# Antibody substitutions against a YwbE family protein

Target, a YwbE family protein from Methanomicrobiaceae: MPFITGEYGNNKTGIRISANQRNISVLSKIMKRKNKEMTTITDARQRSNITPGILVKIVLKKDQRSGKLTDGKVSEILTNSSYHPHGIKVRLSDGQVGRVKEIS

Starting antibody Fv, numbered sequentially along each chain: VH: EVKLEESGGGLVQPGGSMKLSCAASGFTLSKYNMNWVRQSPEKGLEWVAEIGNDPDDPAIYYAESVKERFTILRDDSKSSVYLQMNSLRAEDTGIYYCSRLERGGGSTYSPWLAVWGAGTTVTVSS VL: DIQMTQSPTSLSASVGETVTITCRTSENIGDDLTWYQQKQGKSPQVLVYNADTLEDGVPSRFSGSGSGTQYSLKINSLQPEDFGTYYCQHAYGESMTFGGGTKLEIK

Here is the predicted structure of the unmutated complex.
């Protein structure tokens, strides 16, 4: 099966399932794709979809390698443009900063 | 065909500078984090640096042994990655590989280095 | 930085034998562990990622296991083409480190 690489293209929500269980691994990929389809209704790359107070999942700068997501509430929008291809940069209420990948 | 090609290696004296280039073809460079890894008989494979693909605020990481002496750079419009090496030391001698970072979809799978170039040799000798 | 201790440094074995290469880490790295094979004169190639997941096209005689701070690469029924050097590697957090390598020589 070809492996989708880089910045996780279309998927960001997964619970990791052990690769020792290939059938479960296939089901996990299907579940992640369905979750991604739900989150693409609200495009986190469009600044207009992000307002202070909403719940989001962001990628912190230090997590850009792994793609790990951090949950939080938006406090401040840091991207000035209406669109950013890697997601709108925000500050969370706890002070953490990163680009939004999912809007809850 | 996905391909990485390093160049710019050669002989340099201690304290000197050198800039390596990595030309990417067969894929969209701007979608990937990119890495330099070096190899010597004494230390084997040694990761050097990584640059993320965020066009405005890329995450950049260095091995402690090269921090403040080496700078990793990318130019996605030229499909290229660079390594500027300053204050070179004998222990920087080795084969330098450019490599593309891979990871799973939206999960927390660990990343790995799946695409490697053939390498370019740097020799730091007095 | 996380230190990676790979053992043995070198290993000599006959075709058909089973060998195990070990990688120990100074900190818990979960499943962020990759195994590479490097044949003489070639660039490294991925064998196993996520500690136990075989890369497509890698023979099933290779297997990875372990978690936390201890990991193993097992090669069942060694073949002549398995000769080379093996490296473990982590990419957890902000660091990336390779083990020192295991040179596998076929008797």
């Amino acid at each position: 099966m070809p492996f989708i690489t880089g910045e996780y293209g279309n998927n960001k929500t997964g619970i990791r399932i052990s690769a020792n269980q290939r059938n479960i691994s296939v089901l996990s990929k299907i579940m992640k794709r369905k979750n991604k389809e739900m989150t693409t209704i609200t495009d986190a790359r469009q600044r207009s979809n992000i307002t202070p107070g909403i719940l989001v999942k962001i990628v912190l700068k230090k997590d850009q390698r792994s793609g790990k997501l951090t949950d939080g509430k938006v406090s401040e929008i840091l991207t000035n443009s209406s669109y950013h291809p890697h997601g709108i940069k925000v500050r969370l209420s706890d002070g953490q900063v990163g680009r939004v990948k999912e809007i809850s | 065909e996905v391909k990485l090609e390093e160049s710019g290696g050669g002989l340099v004296q201690p304290g000197g500078s050198m800039k390596l280039s990595c030309a990417a073809s067969g894929f969209t460079l701007s979608k990937y984090n990119m890495n330099w890894v070096r190899q010597s008989p004494e230390k084997g494979l040694e990761w050097v640096a990584e640059i993320g693909n965020d066009p405005d605020d890329p995450a950049i990481y260095y091995a402690e042994s090269v921090k403040e002496r080496f700078t990793i750079l990318r130019d996605d419009s030229k499909s290229s990655v660079y390594l500027q090496m300053n204050s070179l030391r004998a222990e920087d001698t080795g084969i330098y590989y450019c490599s593309r970072l891979e990871r799973g979809g939206g999960s927390t799978y660990s990343p790995w280095l799946a695409v490697w170039g053939a390498g370019t040799t740097v020799t730091v000798s007095s | 930085d996380i230190q990676m201790t790979q053992s043995p440094t070198s290993l000599s074995a006959s075709v058909g034998e089973t060998v195990t290469i070990t990688c120990r880490t100074s900190e818990n790295i979960g499943d962020d562990l990759t195994w590479y094979q490097q044949k003489q004169g070639k660039s490294p190639q991925v064998l196993v990622y996520n500690a136990d997941t075989l890369e497509d096209g890698v023979p099933s005689r290779f297997s990875g296991s372990g978690s936390g701070t201890q990991y193993s690469l097992k090669i069942n029924s060694l073949q002549p083409e398995d000769f080379g050097t093996y490296y473990c590697q982590h990419a957890y957090g902000e660091s990336m480190t390779f083990g020192g390598g295991t040179k596998l020589e076929i008797k």

All structures and binding outcomes here are computed predictions, not measurements.

## H:N53Y and H:P111V

The heavy (H:) and light (L:) chains start with no reliable pose on the target, whose residues carry no prefix. H:N53 in CDR-H2 and H:P111 in CDR-H3 therefore have no assignable contacts. In short, H:N53Y with H:P111V gives far better predicted binding, and this design becomes the reference.

H:Y53 rests against Q64 and H86, and H:V111 against R65. Both plausibly add packing surface, though their contributions cannot be separated.

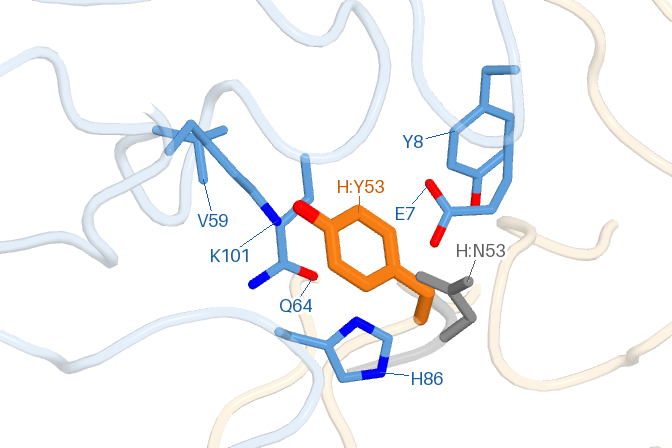
H:N53Y near target Q64 and H86, with the old side chain gray, the new one orange and target residues blue. Only one of the repeated predictions is pictured each time, with dashes for its possible hydrogen bonds; some don't hold up in repeat predictions, and the text doesn't count them.

## H:P55N and H:V111G

In the reference, H:P55 lies against H86 and H:V111 against R65. The binder bearing H:P55N and H:V111G is predicted to engage the target less tightly.

Neither new residue keeps a steady contact. H:D56 loses its salt bridge to R99 and H:R103 its hydrogen bond to the R65 backbone. New contacts from H:D54, H:R103 and L:A91 apparently fail to compensate. Lost packing and looser loops are both plausible causes.

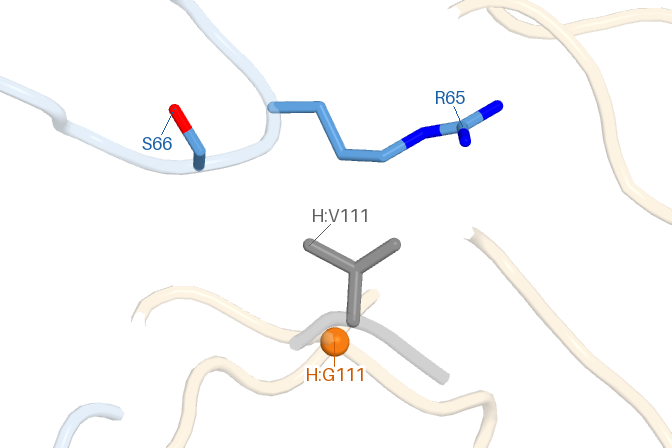
H:V111G beside target R65 and S66.

## H:Y32E and H:E50F

H:Y32 in CDR-H1 touches Y8, while H:E50 in CDR-H2 forms a salt bridge with R65. Taken together, H:Y32E and H:E50F are a large predicted setback.

No reliable pose remains. Phenylalanine cannot replace the charge that pairs with R65, a likely cost, although losing the ring at H:32 may also matter.

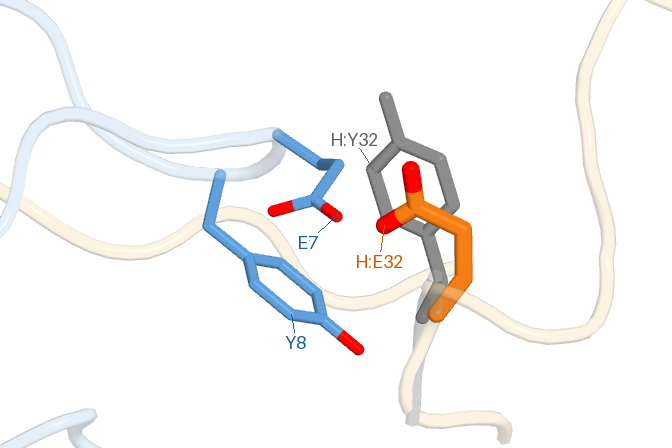
H:Y32E near target E7 and Y8, with the variant overlaid on the earlier pose.

## H:Y53H and L:A91E

H:Y53 contacts Q64 and H86, and L:A91 in CDR-L3 only grazes R65. Predicted binding strength with H:Y53H and L:A91E is far lower than for the reference.

The complex has no dependable arrangement. Histidine offers a smaller, more polar ring, and glutamate may not fit where alanine sits, however attractive a nearby arginine appears.

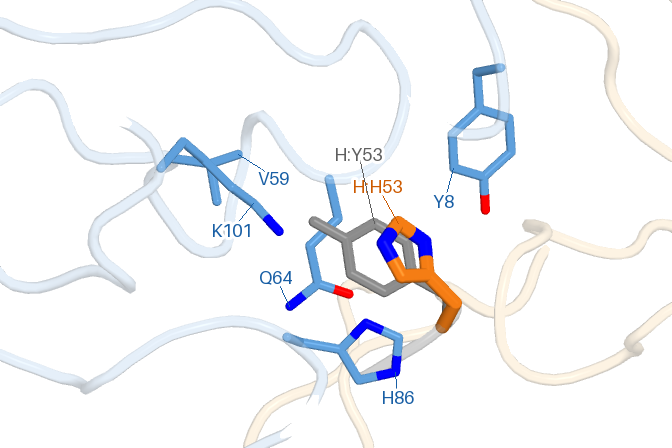
H:Y53H near target Q64 and H86, with the variant overlaid on the earlier pose.

## H:D54E and H:D56L

Both CDR-H2 aspartates form salt bridges with R99. H:D54 also packs against it, and H:D56 hydrogen-bonds to H84. The pair H:D54E and H:D56L seems, by prediction, to hurt binding badly.

The binder no longer finds a clear pose. Leucine can make neither polar bond, and glutamate holds its charge one carbon farther out, which probably disrupts the pairing with R99.

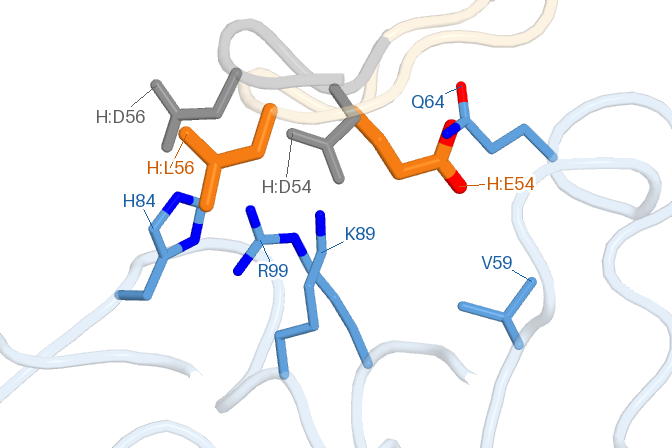
H:D54E and H:D56L near target H84 and R99, with the variant overlaid on the earlier pose.

## H:Y32I and H:D57E

H:Y32 leans on Y8. H:D57 in CDR-H2 packs against K61, forms salt bridges with K61 and K89, and hydrogen-bonds to Q64 through its backbone. Carrying H:Y32I and H:D57E, the binder is expected to attach less firmly.

The pose moves, and H:Y61 meets R65, but H:I32 has no stable partner. H:E57 keeps Q64 and K89 while losing K61, suggesting that the shorter acid better serves both lysines.

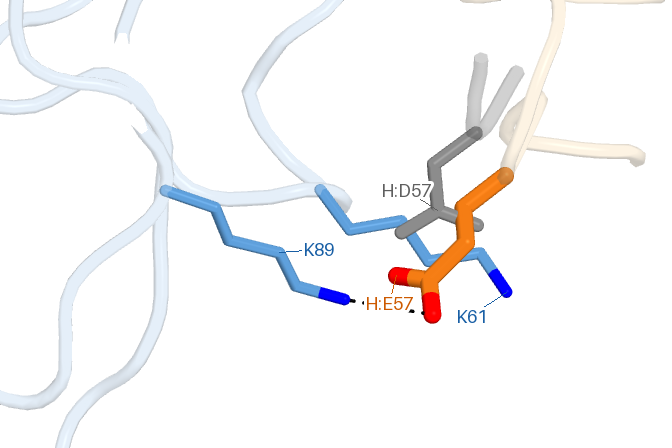
H:D57E beside target K61 and K89.

## H:K31D and H:L101I

The backbone of H:K31 in CDR-H1 hydrogen-bonds to Y8, and H:L101 in CDR-H3 packs against R65. In brief, H:K31D with H:L101I is predicted to bind better, and both substitutions enter the reference.

The new residues only brush H86 and R65, respectively. As the pose adjusts, H:R103 bonds to the S66 backbone, H:V111 packs against S66, and the L:A91 backbone bonds to R65. Meanwhile H:Y61 releases K62 and H:Y109 leaves S66. The gain may come from this reseating, or from trading lysine for aspartate near a basic surface.

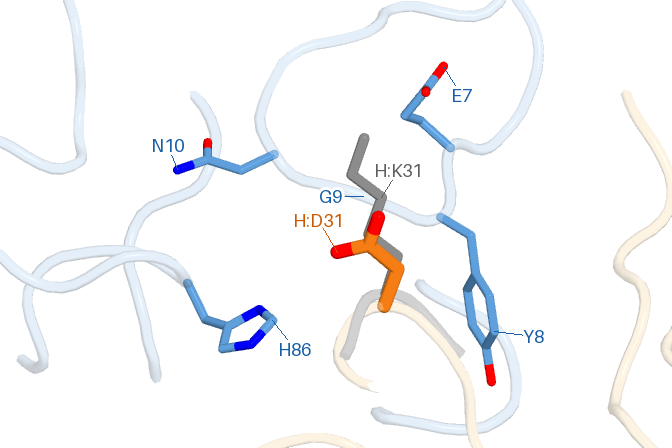
H:K31D near target Y8 and H86.

## H:Y109P and L:Y92K

H:Y109 in CDR-H3 lies against G67 and K68, while L:Y92 in CDR-L3 skims R65. The binder bearing H:Y109P and L:Y92K is modelled to engage the target more tightly and becomes the reference.

H:P109 just reaches S66, L:K92 remains marginal to R65, and the shifted pose loses the L:S95 backbone bond to R65. These contacts do not explain the gain, though proline might stiffen the loop favorably.

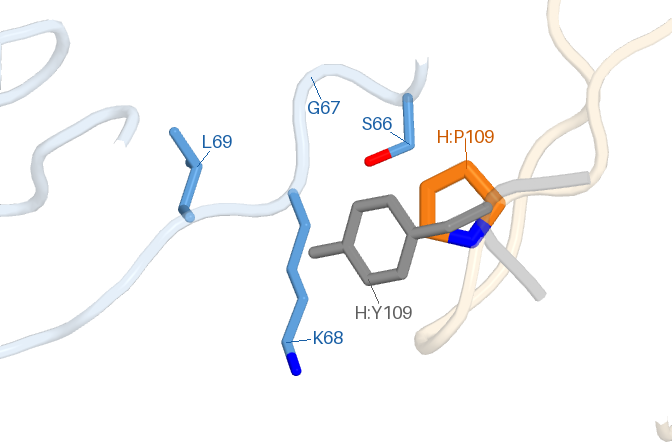
H:Y109P beside target S66, G67 and K68.

## H:Y53N and H:R103Y

H:Y53 packs against Q64 and H86. H:R103 in CDR-H3 hydrogen-bonds to the backbone of Q64, R65 and S66 and rests on S66. Overall, H:Y53N with H:R103Y is a severe predicted setback.

No trustworthy pose emerges. Returning to asparagine removes the ring at H:53, and tyrosine cannot imitate arginine's spread of hydrogen-bond donors. Either loss could be responsible.

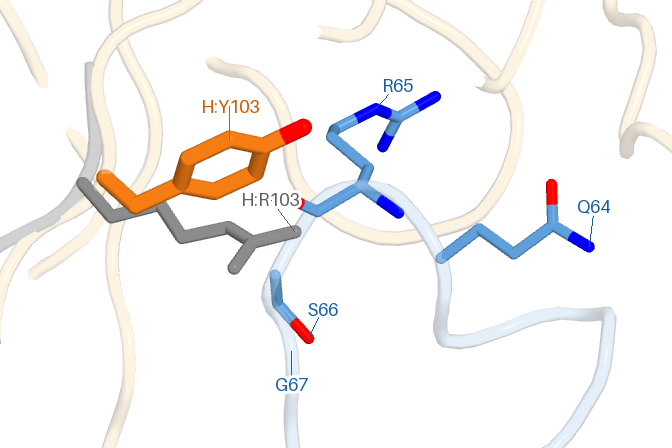
H:R103Y near target Q64, R65 and S66, with the variant overlaid on the earlier pose.

## H:P55Y and H:P58Y

These CDR-H2 prolines make only glancing contacts, H:P55 with H86 and H:P58 with K61 and Q64. Computed binding strength for the H:P55Y and H:P58Y variant falls far below that of the reference, which stays in place.

The binder cannot be placed reliably. The prolines may shape the loop that presents the aspartates, and two bulky rings could also crowd it.

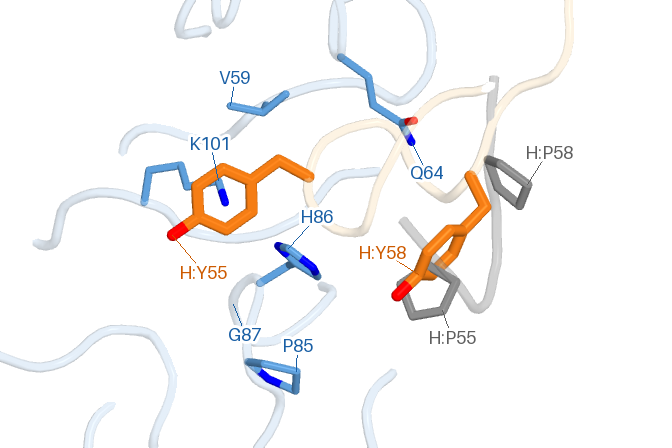
H:P55Y and H:P58Y near target Q64 and H86, with the variant overlaid on the earlier pose.

## H:Y53F and H:P58G

H:Y53 sits against Q64 and H86, with H:P58 at the fringe of K61 and Q64. Together, H:Y53F and H:P58G appear to hurt predicted binding greatly.

Both new residues keep those contacts, but the pose shifts and H:A59 loses its backbone hydrogen bond to Q64. Glycine may loosen the loop, although a role for the missing tyrosine hydroxyl cannot be excluded.

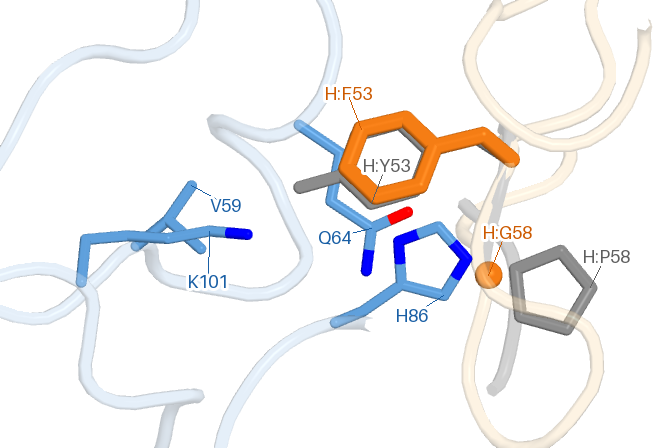
H:Y53F and H:P58G near target Q64 and H86.

## H:D54N and H:D56E

H:D54 and H:D56 both pair with R99, and H:D56 also bonds to H84. With H:D54N and H:D56E, the binder is expected to attach much less firmly.

In the altered pose, H:E56 retains both interactions and the L:S95 backbone regains R65. H:N54, however, only grazes R99 and nearby residues. Its lost salt bridge is the likelier cause, though the longer acid at H:56 may contribute.

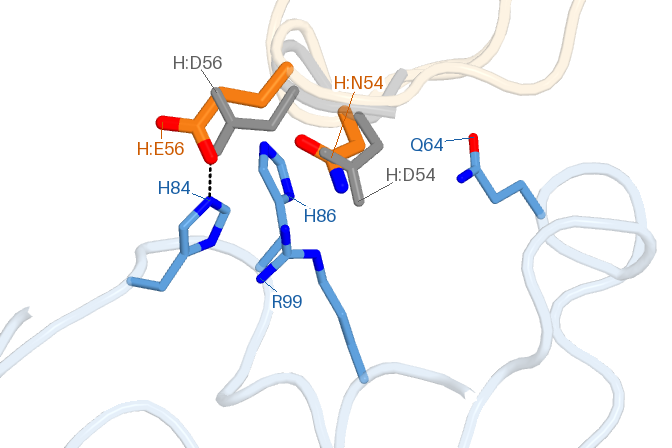
H:D54N and H:D56E beside target H84, H86 and R99.

## H:D56T and H:D57E

H:D56 links H84 and R99, while H:D57 bridges K61 and K89 and bonds to Q64. In short, H:D56T with H:D57E is predicted to bind worse than the reference.

H:T56 keeps the H84 hydrogen bond but cannot form a salt bridge with R99. H:E57 again holds K89 and Q64 without K61. Added packing on K89, and by H:A59 on Q64, seems not to offset the lost charge pairs.

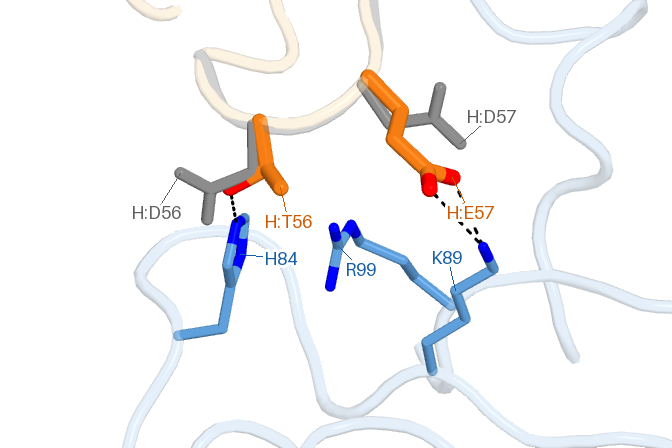
H:D56T and H:D57E near target H84, K89 and R99, with the old binder overlaid on the new pose.

## H:N33A and H:G52T

H:N33 in CDR-H1 lightly touches Q64 and R65, and H:G52 in CDR-H2 just meets Q64. The binder bearing H:N33A and H:G52T is predicted to engage the target far less tightly.

H:A33 has no lasting contact, whereas H:T52 packs against Q64 and hydrogen-bonds to it. The pose shifts, adding contacts from H:P109 and L:S95, but H:A59 loses its bond to Q64, and H:I101 and L:M96 no longer pack against R65. Threonine may occupy room the target needs to seat properly.

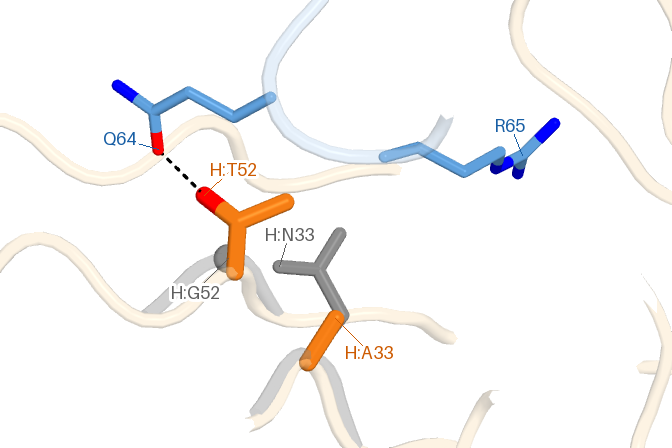
H:G52T and H:N33A near target Q64 and R65, with the old binder overlaid on the new pose.

## H:D57N and L:S95D

H:D57 pairs with K61 and K89, and L:S95 in CDR-L3 lies at the edge of R65. On balance, H:D57N with L:S95D is a predicted setback.

H:N57 still touches K61 and Q64 but makes no salt bridges, and L:D95 forms none with R65. The displaced pose gains contacts from H:A59 and L:E94 but loses H:I101 packing on R65. Neutralizing H:57 is the probable cost.

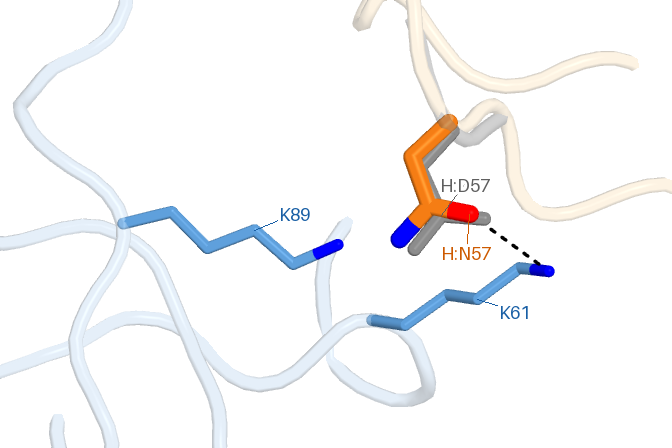
H:D57N beside target K61 and K89, with the old binder overlaid on the new pose.

## What the target asks of a binder

The best design carries H:K31D, H:N53Y, H:L101I, H:Y109P, H:P111V and L:Y92K. It has a confidently modelled interface and far better predicted binding than the start.

Its sequence: VH: EVKLEESGGGLVQPGGSMKLSCAASGFTLSDYNMNWVRQSPEKGLEWVAEIGYDPDDPAIYYAESVKERFTILRDDSKSSVYLQMNSLRAEDTGIYYCSRIERGGGSTPSVWLAVWGAGTTVTVSS VL: DIQMTQSPTSLSASVGETVTITCRTSENIGDDLTWYQQKQGKSPQVLVYNADTLEDGVPSRFSGSGSGTQYSLKINSLQPEDFGTYYCQHAKGESMTFGGGTKLEIK

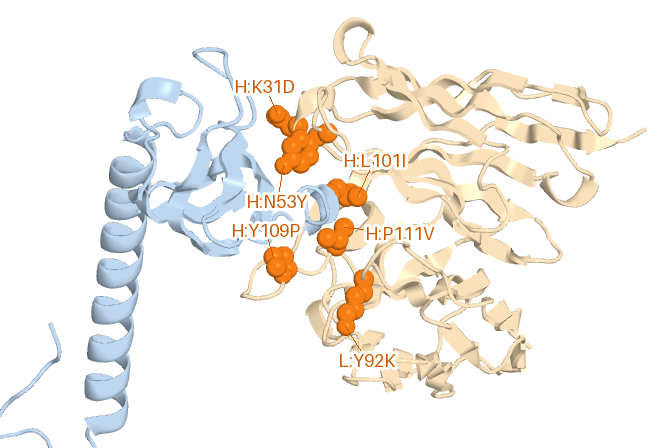
The whole final complex, with the target pale blue, the binder pale orange and side chains that differ from the start as orange spheres.

The predictions favor enclosing the target's helical Q64–S66 segment. R65 takes an acid at H:50, nonpolar packing from H:I101, H:V111 and L:M96, and backbone hydrogen bonds from L:A91 and L:G93. Arginine at H:103 binds the segment's backbone. Tyrosine at H:53 spans Q64 and H86, supported by backbone bonds from H:A59 to Q64 and H:S30 to H86.

They also favor short acids in CDR-H2: aspartates at H:54 and H:56 for R99, and at H:57 for K61 and K89. Designs that lengthen or neutralize these acids, replace the H:55 or H:58 prolines, enlarge H:G52, or add acids to CDR-L3 near R65 are all predicted to fare worse. Because substitutions come in pairs, each single-position preference remains an inference.